# Mutating an antibody Fv against a PTS sugar transporter

The site on this PTS sugar transporter from Erwiniaceae poses a problem of mixed chemistry. Nonpolar side chains lie among charged groups and exposed loop backbone, so a binder must cover the greasy patches without stranding polar atoms away from water. All structures and outcomes described here were computed, not measured.

Target: MVSLKSFKHYFSRQSPPAGEPPVDGALLERLMRCFGGRDNIRQVDACLTRLRVTVASLAAVDTAGLQQAGAIGVVILGDEVHAIFGTQSDRLRQLLETRFFQPQ

Starting Fv: VH: EVQLVESGGGLVQPGGSLRLSCAASGFTLGNDEISWVRQAPGKGLEWVASIFRNVGYTDYADSVKGRFTISADTSKNTAYLQMNSLRAEDTAVYYCARLNLLTGEFDLWGQGTLVTVSS VL: DIQMTQSPSSLSASVGDRVTITCRASQDIYNLLAWYQQKPGKAPKLLIYSADTLESGVPSRFSGSGSGTDFTLTISSLQPEDFATYYCQQERSAPITFGQGTKVEIK

Modelled complex:
């Protein structure tokens, strides 16, 4: 059993205004960069509240960028980076897979 | 103390409208994902809608899309469920609940408000 | 959507009995499952999250187990306050879905 209480501090940043547009390609590209690029990503997954990305190198991950993109926080569990997007997380996983990881 | 309190339930005719309120105290509502979960008499729990106000996220169950609108007023620390075009099958106790953003379960529930849709 | 199926739908038991309730997911949800207790006229109360983690303040006679698609809630020695309806909820993906409930009644 893994405790999800994190040592990680949330950044104290001004949040974007409410009513942000729907997820689009620019957001998906930004998320890819924040996880260290396609070559740094071994697996994209999600649970109900978190986008769960297994990475090759944690040093390449931009956790502040993930929070600026809408994650409330980031939890590191081994080589998994968990970005907390709430219940939109599985939708983000689906869109990332479709855009960057589909054949062709 | 930390709590959610629903209000606004009542008797309404089919096709009618009703607005439910979910007042939060002891925490900032906009920093959490708040859901409405309903329970028809003698039946199980059904997720209806969610709002994460400070990130601009909302979502709805297919059964209510186009008829229900979830919103929040952060200055009043209150979430709302606007229910339009009500049907008999919308009859239920409506709970608001706070989602644990780390693990995905509801760790705080209101006591519920009854909505009855009947001729 | 992930469908959650509980069994049995109801059961009768006596104080002191060991009670087992199961929940089956329509697809792999790993350990991403919560259990709730609901008494008549009351809101659900969280018992267990992440399949086997007891919520603070929940008596140790409650336990959860399972992974993948099959999950179990166990009450080791049923107490009078445990007569209630129990629901599982998957924590895997949106939309949020619950099992249909298991009513535990006095025999």

Residues are numbered sequentially along each chain, not by an antibody scheme. Each round mutated the running best and was compared with it.

## Round 1: heavy-chain Glu33 to Ser and Leu101 to Asp

Heavy-chain Glu33 lay against target Thr87, hydrogen-bonding to its side chain and backbone, while the backbone of Leu101 bonded to target Thr49. The variant ranked far worse and could not be placed reliably. Serine may have been too short to reach Thr87, or aspartate may have been costly to bury.

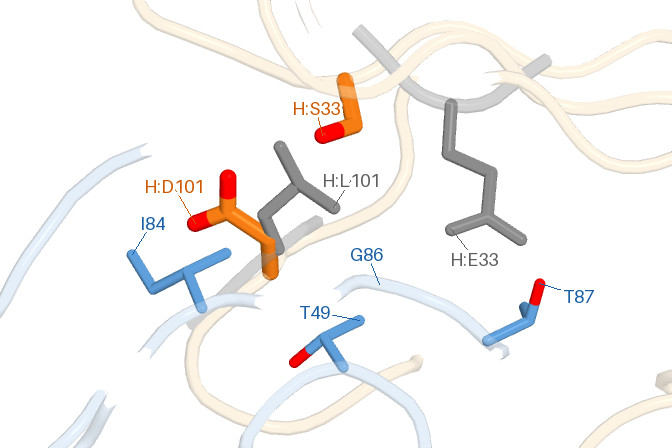
Heavy-chain Leu101 to Asp and Glu33 to Ser near target Thr49 and Thr87, with old side chains gray, new ones orange and target residues blue. Here and below, any dashes link polar atoms that lie close in one sampled model; a bond that most other predictions lack is treated as absent in the text.

## Round 2: heavy-chain Tyr57 to Asn; light-chain Tyr30 to Asn and Gln90 to Trp

Heavy-chain Tyr57 hydrogen-bonded to target Thr87 and covered Thr87 and Gln88. Light-chain Tyr30 and Gln90 only grazed target Asp45 and Leu48, respectively. The modelled interface deteriorated sharply, leaving no dependable pose. Lost aromatic surface and crowding by tryptophan were both plausible causes.

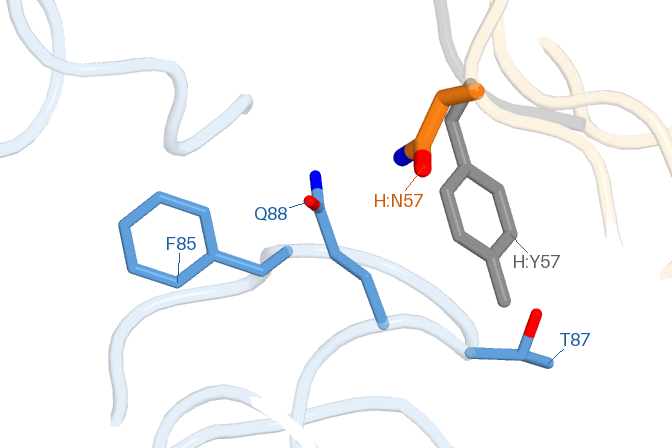
Heavy-chain Tyr57 to Asn beside target Phe85, Thr87 and Gln88.

## Round 3: heavy-chain Glu33 to Leu; light-chain Ser93 to Thr and Ile96 to Val

Heavy-chain Glu33 bonded to target Thr87, while light-chain Ser93 and Ile96 rested on target Asp90 and Leu48, respectively. This combination ranked much worse, with its position uncertain. The light-chain mutations were conservative, so suspicion fell on leucine, whose side chain cannot accept hydrogen bonds.

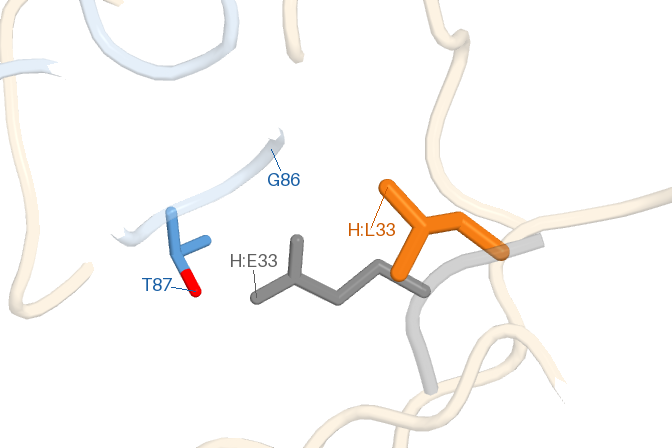
Heavy-chain Glu33 to Leu beside target Gly86 and Thr87.

## Round 4: heavy-chain Leu101 to Asp; light-chain Gln90 to Ala

Heavy-chain Leu101 made a backbone bond to target Thr49, and light-chain Gln90 brushed target Leu48. The design ranked far worse, and no reliable complex emerged. As in round 1, a carboxylate near target Ile72 and Ile84 may have been unfavorable, although losing the glutamine could also have disturbed its loop.

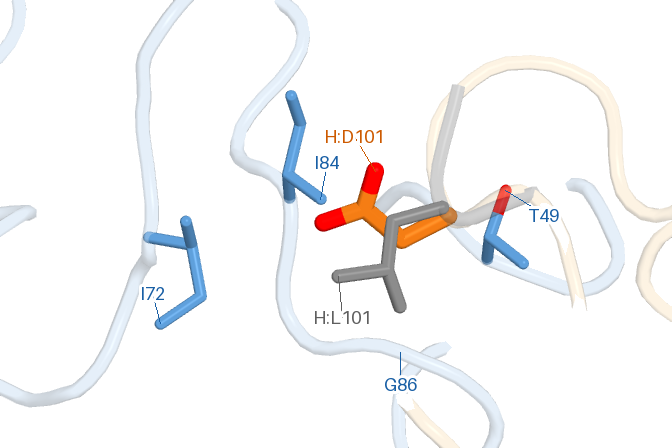
Heavy-chain Leu101 to Asp among target Thr49, Ile72 and Ile84.

## Round 5: heavy-chain Val55 to Arg; light-chain Glu91 to Leu

Heavy-chain Val55 made glancing contact with target Glu20, Gly70, Ile72 and Gln88. Light-chain Glu91 paired backbone to backbone with target Leu48. The modelled interface improved, and both mutations entered the running best.

Arg55 lay along target Gly70 and Ile72 and hydrogen-bonded to the Gly70 backbone, while Leu91 kept the backbone pairing. The gain may have come from arginine's reach or from removing a charge beside a nonpolar target residue.

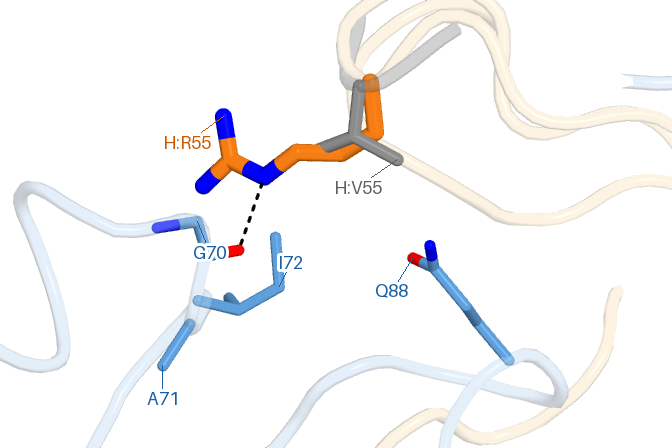
Heavy-chain Val55 to Arg near target Gly70, Ile72 and Gln88.

## Round 6: light-chain Ser93 to Lys and Ile96 to Arg

Light-chain Ser93 now only skimmed target Leu48 and Asp90, while Ile96 sat against Leu48. The pair ranked much worse. Arg96 retained that packing and bonded to target Thr87, but Lys93 formed no salt bridge, and light-chain Arg92 lost its bond to the target Ala46 backbone. Placing charges around Leu48 probably cost more than the new contacts repaid.

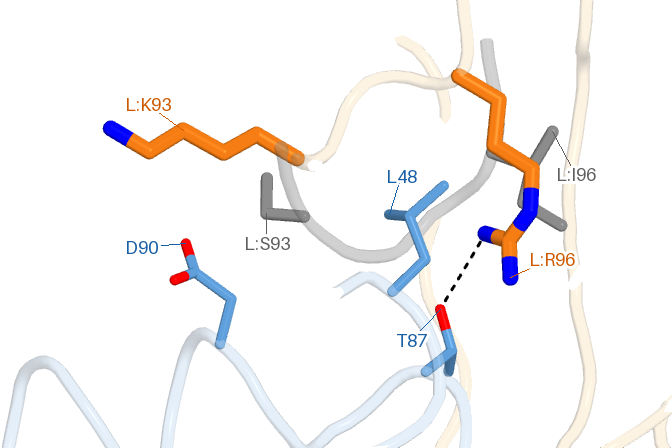
Light-chain Ile96 to Arg and Ser93 to Lys near target Leu48, Thr87 and Asp90.

## Round 7: heavy-chain Leu101 to Phe; light-chain Leu32 to Phe and Ile96 to Val

Heavy-chain Leu101 bonded to target Thr49 and leaned on Ile72. Light-chain Leu32 grazed target Cys47 and Arg52, and Ile96 met target Leu48. A large deterioration of the modelled interface followed. Yet Phe101 kept its contacts and added target Ile84, Phe32 settled on Cys47, and Val96 still reached Leu48. The contacts did not explain the loss.

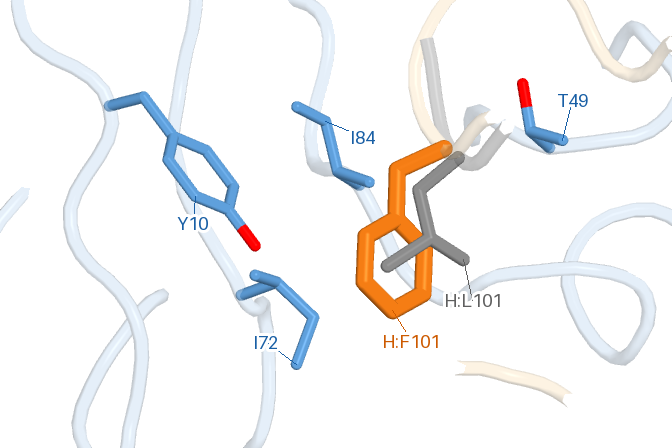
Heavy-chain Leu101 to Phe among target Tyr10, Thr49, Ile72 and Ile84.

## Round 8: heavy-chain Glu33 to Lys and Tyr57 to Trp

Both original heavy-chain residues hydrogen-bonded to target Thr87, and Tyr57 also covered target Gln88. The variant ranked far worse. Lys33 found no stable contact, and Trp57 lay on target Phe85 instead. Neither side chain can accept hydrogen bonds as glutamate does, and abandoning Thr87 was the likely cost.

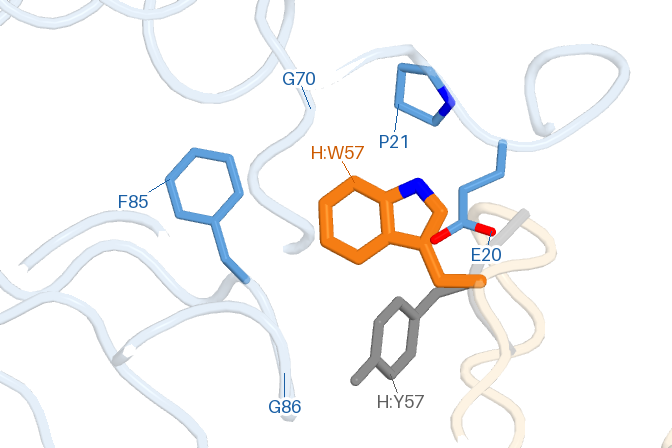
Heavy-chain Tyr57 to Trp near target Glu20, Gly70 and Phe85.

## Round 9: heavy-chain Phe52 to Met; light-chain Arg92 to Phe

Heavy-chain Phe52 rested on target Ile72. Light-chain Arg92 formed a salt bridge with target Asp45 and bonded to the backbones of Ala46 and Leu48. The ranking was essentially unchanged, and the running best stood. Met52 still covered Ile72, while Phe92 kept only the backbone pairing with Leu48. The salt bridge thus appeared dispensable, unless methionine offset its loss.

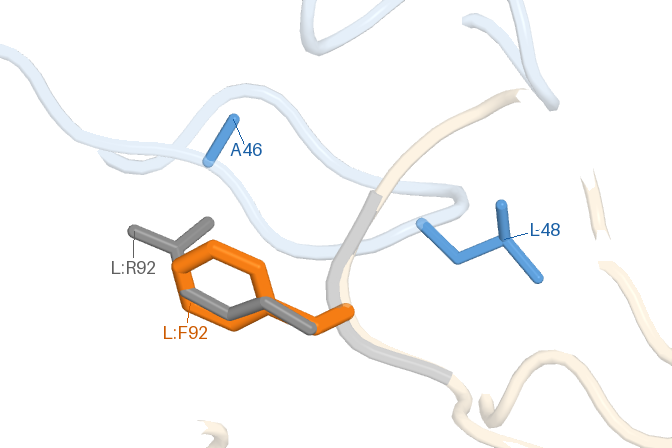
Light-chain Arg92 to Phe beside target Ala46 and Leu48.

## Round 10: heavy-chain Phe52 to Asp; light-chain Ser93 to Pro

Heavy-chain Phe52 covered target Ile72, and light-chain Ser93 lightly touched target Leu48 and Asp90. The modelled interface deteriorated greatly. The binder shifted, Asp52 made no lasting contact, and light-chain Arg92 lost its bond to target Ala46. Aspartate probably could not supply the nonpolar surface that phenylalanine and methionine had offered, though proline, with contacts unchanged, may also have constrained its loop.

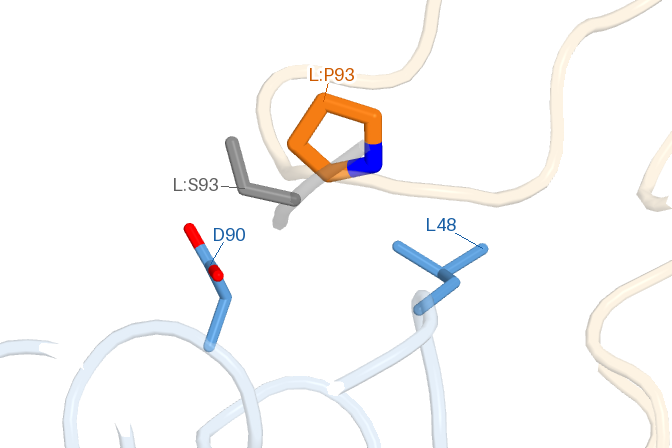
Light-chain Ser93 to Pro beside target Leu48 and Asp90.

## Round 11: heavy-chain Tyr57 to Thr, Thr58 to Tyr and Leu102 to Ser

Heavy-chain Tyr57 engaged target Thr87 and Gln88, Thr58 had no persistent contact, and Leu102 made backbone bonds to target Thr49 and Arg50. This design ranked far worse. In an altered pose, Thr57 reached only Gln88, Tyr58 stayed unengaged, and Ser102 bonded only to Arg50. The smaller side chains at 57 and 102 may have left the binder poorly seated.

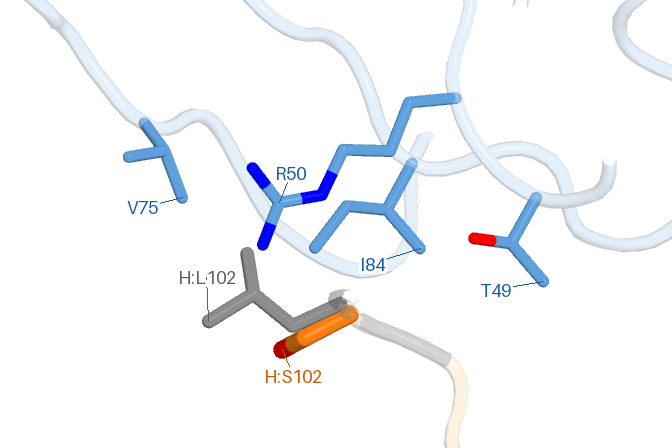
Heavy-chain Leu102 to Ser near target Thr49, Arg50, Val75 and Ile84.

## Round 12: heavy-chain Leu102 to Trp; light-chain Leu32 to Phe

Heavy-chain Leu102 held target Thr49 and Arg50 through its backbone, and light-chain Leu32 brushed target Cys47 and Arg52. The variant ranked about level and was not adopted. Trp102 kept the backbone bonds and spread over target Leu4, Arg50, Val75, Leu77, His82 and Ile84, while Phe32 met Cys47. There seemed to be room for a large ring at 102, but the added contacts brought no net gain.

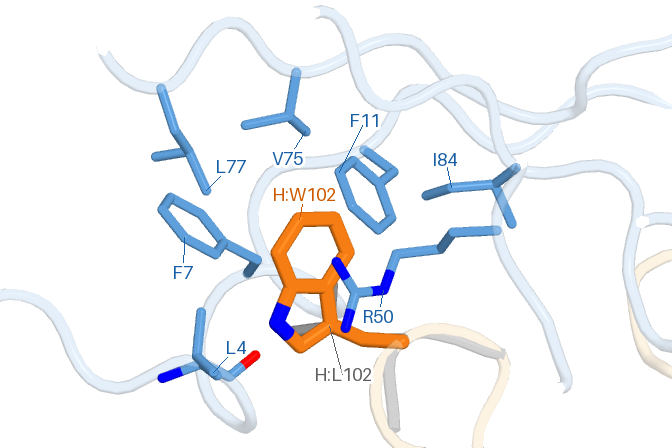
Heavy-chain Leu102 to Trp among target Leu4, Arg50, Val75, Leu77 and Ile84.

## Round 13: heavy-chain Thr58 to Ser; light-chain Leu32 to Phe

Heavy-chain Thr58 made no regular contact, and light-chain Leu32 grazed target Cys47 and Arg52. The result ranked worse. Ser58 stayed unengaged and Phe32 again lay on Cys47, so the contacts offered no explanation. If Phe32 carried a penalty, Trp102 may have masked it in round 12.

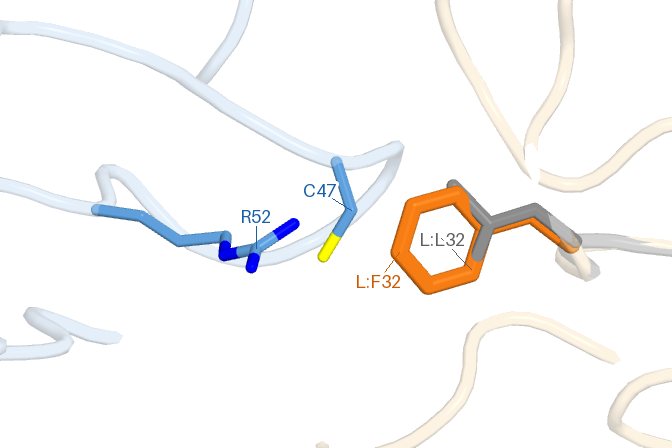
Light-chain Leu32 to Phe beside target Cys47 and Arg52.

## Round 14: heavy-chain Asn100 to Ile; light-chain Leu91 to Asp

Heavy-chain Asn100 skimmed target Thr49, and light-chain Leu91 paired with the target Leu48 backbone. The modelled interface deteriorated severely, with no trustworthy placement. The starting design had tolerated glutamate at 91, so charge alone was an incomplete explanation. The shorter aspartate may have held its charge too near the backbone pairing, or isoleucine may have distorted the heavy-chain loop.

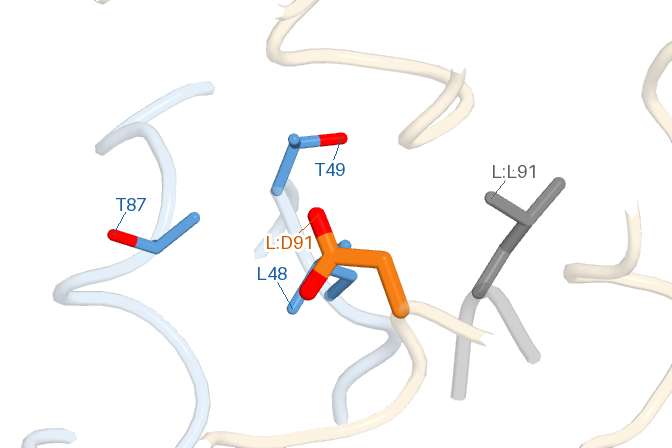
Light-chain Leu91 to Asp near target Leu48, Thr49 and Thr87.

## Round 15: heavy-chain Asn54 to Val; light-chain Tyr30 to Leu

Heavy-chain Asn54 had no stable contact, and light-chain Tyr30 just reached target Asp45. The pair ranked better and became the running best.

Val54 nestled against target Pro16 and Gly70, with its backbone bonding to Gln88, while Leu30 only grazed target Arg52. Heavy-chain Arg55 and Leu99 gained packing on target Pro22 and Thr87, respectively. A compact nonpolar side chain plausibly suited the proline-rich target loop, although valine was not tested alone.

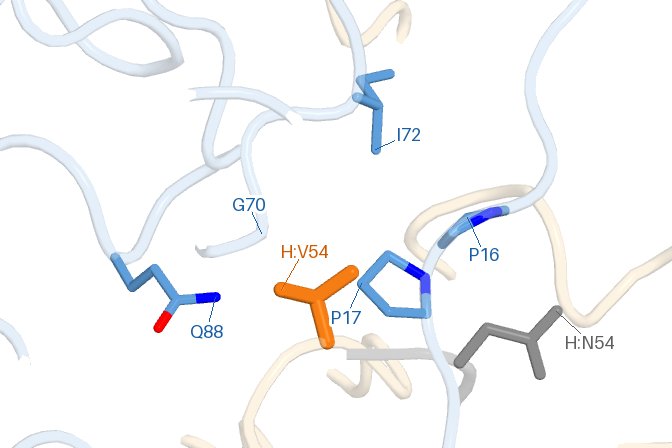
Heavy-chain Asn54 to Val near target Pro16, Gly70 and Gln88.

## Round 16: heavy-chain Gly30 to Asn and Phe52 to Tyr

Heavy-chain Gly30 brushed target Pro16, and Phe52 lay against Pro16 and Ile72. The modelled interface deteriorated. Asn30 merely grazed target Ser15, Tyr52 sat loosely by target Ile72, Phe85 and Gln88, and heavy-chain Val54 lost its bond to Gln88. The added hydroxyl may have suited this nonpolar patch poorly, or the loss of glycine may have reshaped the neighboring loop.

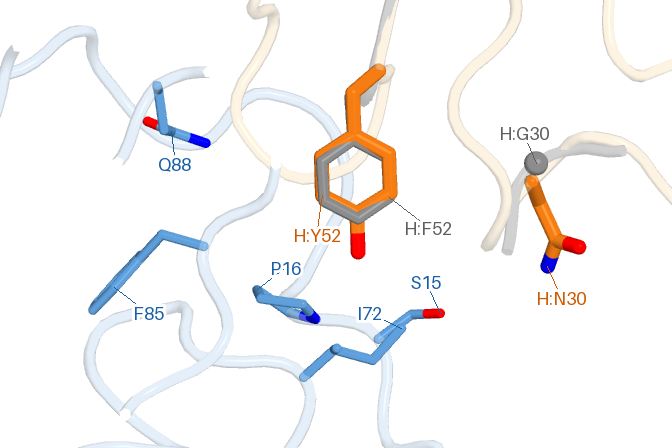
Heavy-chain Phe52 to Tyr and Gly30 to Asn near target Ser15, Pro16 and Ile72.

## Round 17: heavy-chain Glu33 to Tyr and Thr103 to Ile

Heavy-chain Glu33 gripped both side chain and backbone of target Thr87, while Thr103 rested on target Leu4. The variant ranked much worse. Ile103 kept Leu4, but Tyr33 bonded only to the Thr87 side chain, and heavy-chain Val54 lost its hold on target Gly70 and Gln88. A bulky phenol was probably a poor substitute for the forked carboxylate.

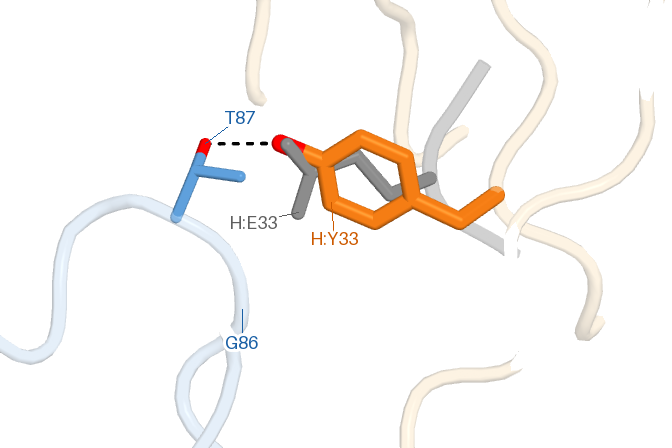
Heavy-chain Glu33 to Tyr beside target Gly86 and Thr87.

## Round 18: heavy-chain Asp32 to Tyr and Glu105 to Asp; light-chain Leu30 to Ser

Neither heavy-chain Asp32 nor Glu105 contacted the target consistently, and light-chain Leu30 only brushed target Arg52. The modelled interface improved, and all three mutations were kept.

Asp105 formed a salt bridge with target Lys5, Tyr32 grazed target Ile72, and Ser30 made no lasting contact. Light-chain Arg92 gained a salt bridge with target Asp90, although heavy-chain Leu102 lost its bond to target Thr49. The shorter acid may have positioned its charge better, but its contribution was not isolated.

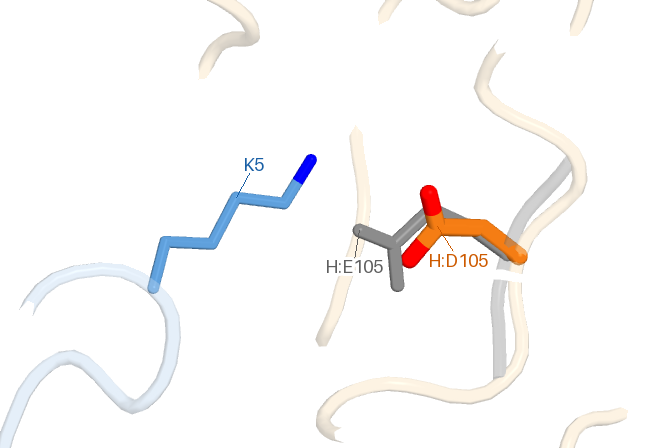
Heavy-chain Glu105 to Asp beside target Lys5.

## The resulting design

The round 18 design was the overall best, ranking far better than the start, with a confidently predicted interface. It carried heavy-chain Asp32 to Tyr, Asn54 to Val, Val55 to Arg and Glu105 to Asp, with light-chain Tyr30 to Ser and Glu91 to Leu.

Final Fv: VH: EVQLVESGGGLVQPGGSLRLSCAASGFTLGNYEISWVRQAPGKGLEWVASIFRVRGYTDYADSVKGRFTISADTSKNTAYLQMNSLRAEDTAVYYCARLNLLTGDFDLWGQGTLVTVSS VL: DIQMTQSPSSLSASVGDRVTITCRASQDISNLLAWYQQKPGKAPKLLIYSADTLESGVPSRFSGSGSGTDFTLTISSLQPEDFATYYCQQLRSAPITFGQGTKVEIK

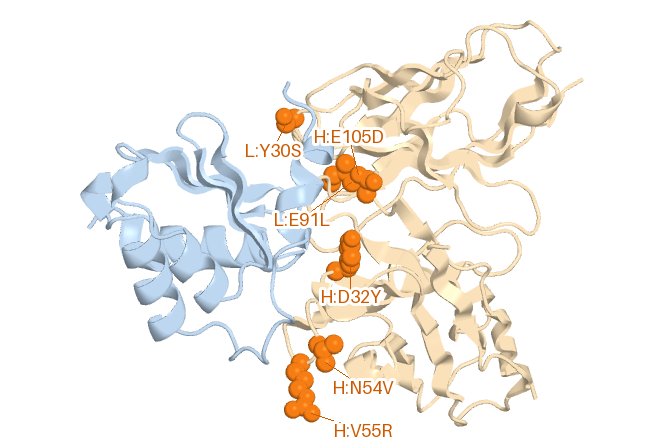
The whole final complex, with the target pale blue, the binder pale orange and side chains that differ from the start as orange spheres.

## What the predictions favor

The predictions favored a glutamate at heavy-chain 33 to hydrogen-bond with target Thr87, with Tyr57 alongside on target Gln88. Every variant replacing either ranked far worse, though each also carried other mutations. Backbone bonds ran from light-chain 91 and 92 to target Leu48, and from heavy-chain 101 and 102 to target Thr49 and Arg50.

Nonpolar side chains suited the surrounding surface: phenylalanine or methionine at heavy-chain 52 for target Ile72, leucine at heavy-chain 101, leucine or tryptophan at heavy-chain 102, leucine at light-chain 91 and isoleucine at light-chain 96. Heavy-chain Val54 and Arg55 arrived with improvements, but in the final model it was heavy-chain Arg53 that held target Gly70. Charges were favored where they had partners: heavy-chain Asp105 and light-chain Glu55 with target Lys5, and the apparently replaceable light-chain Arg92 with target Asp45 and Asp90.

The predictions argued against aspartate at heavy-chain 52 or 101 or light-chain 91, against added positive charge around target Leu48, and against enlarging side chains merely to gain contacts.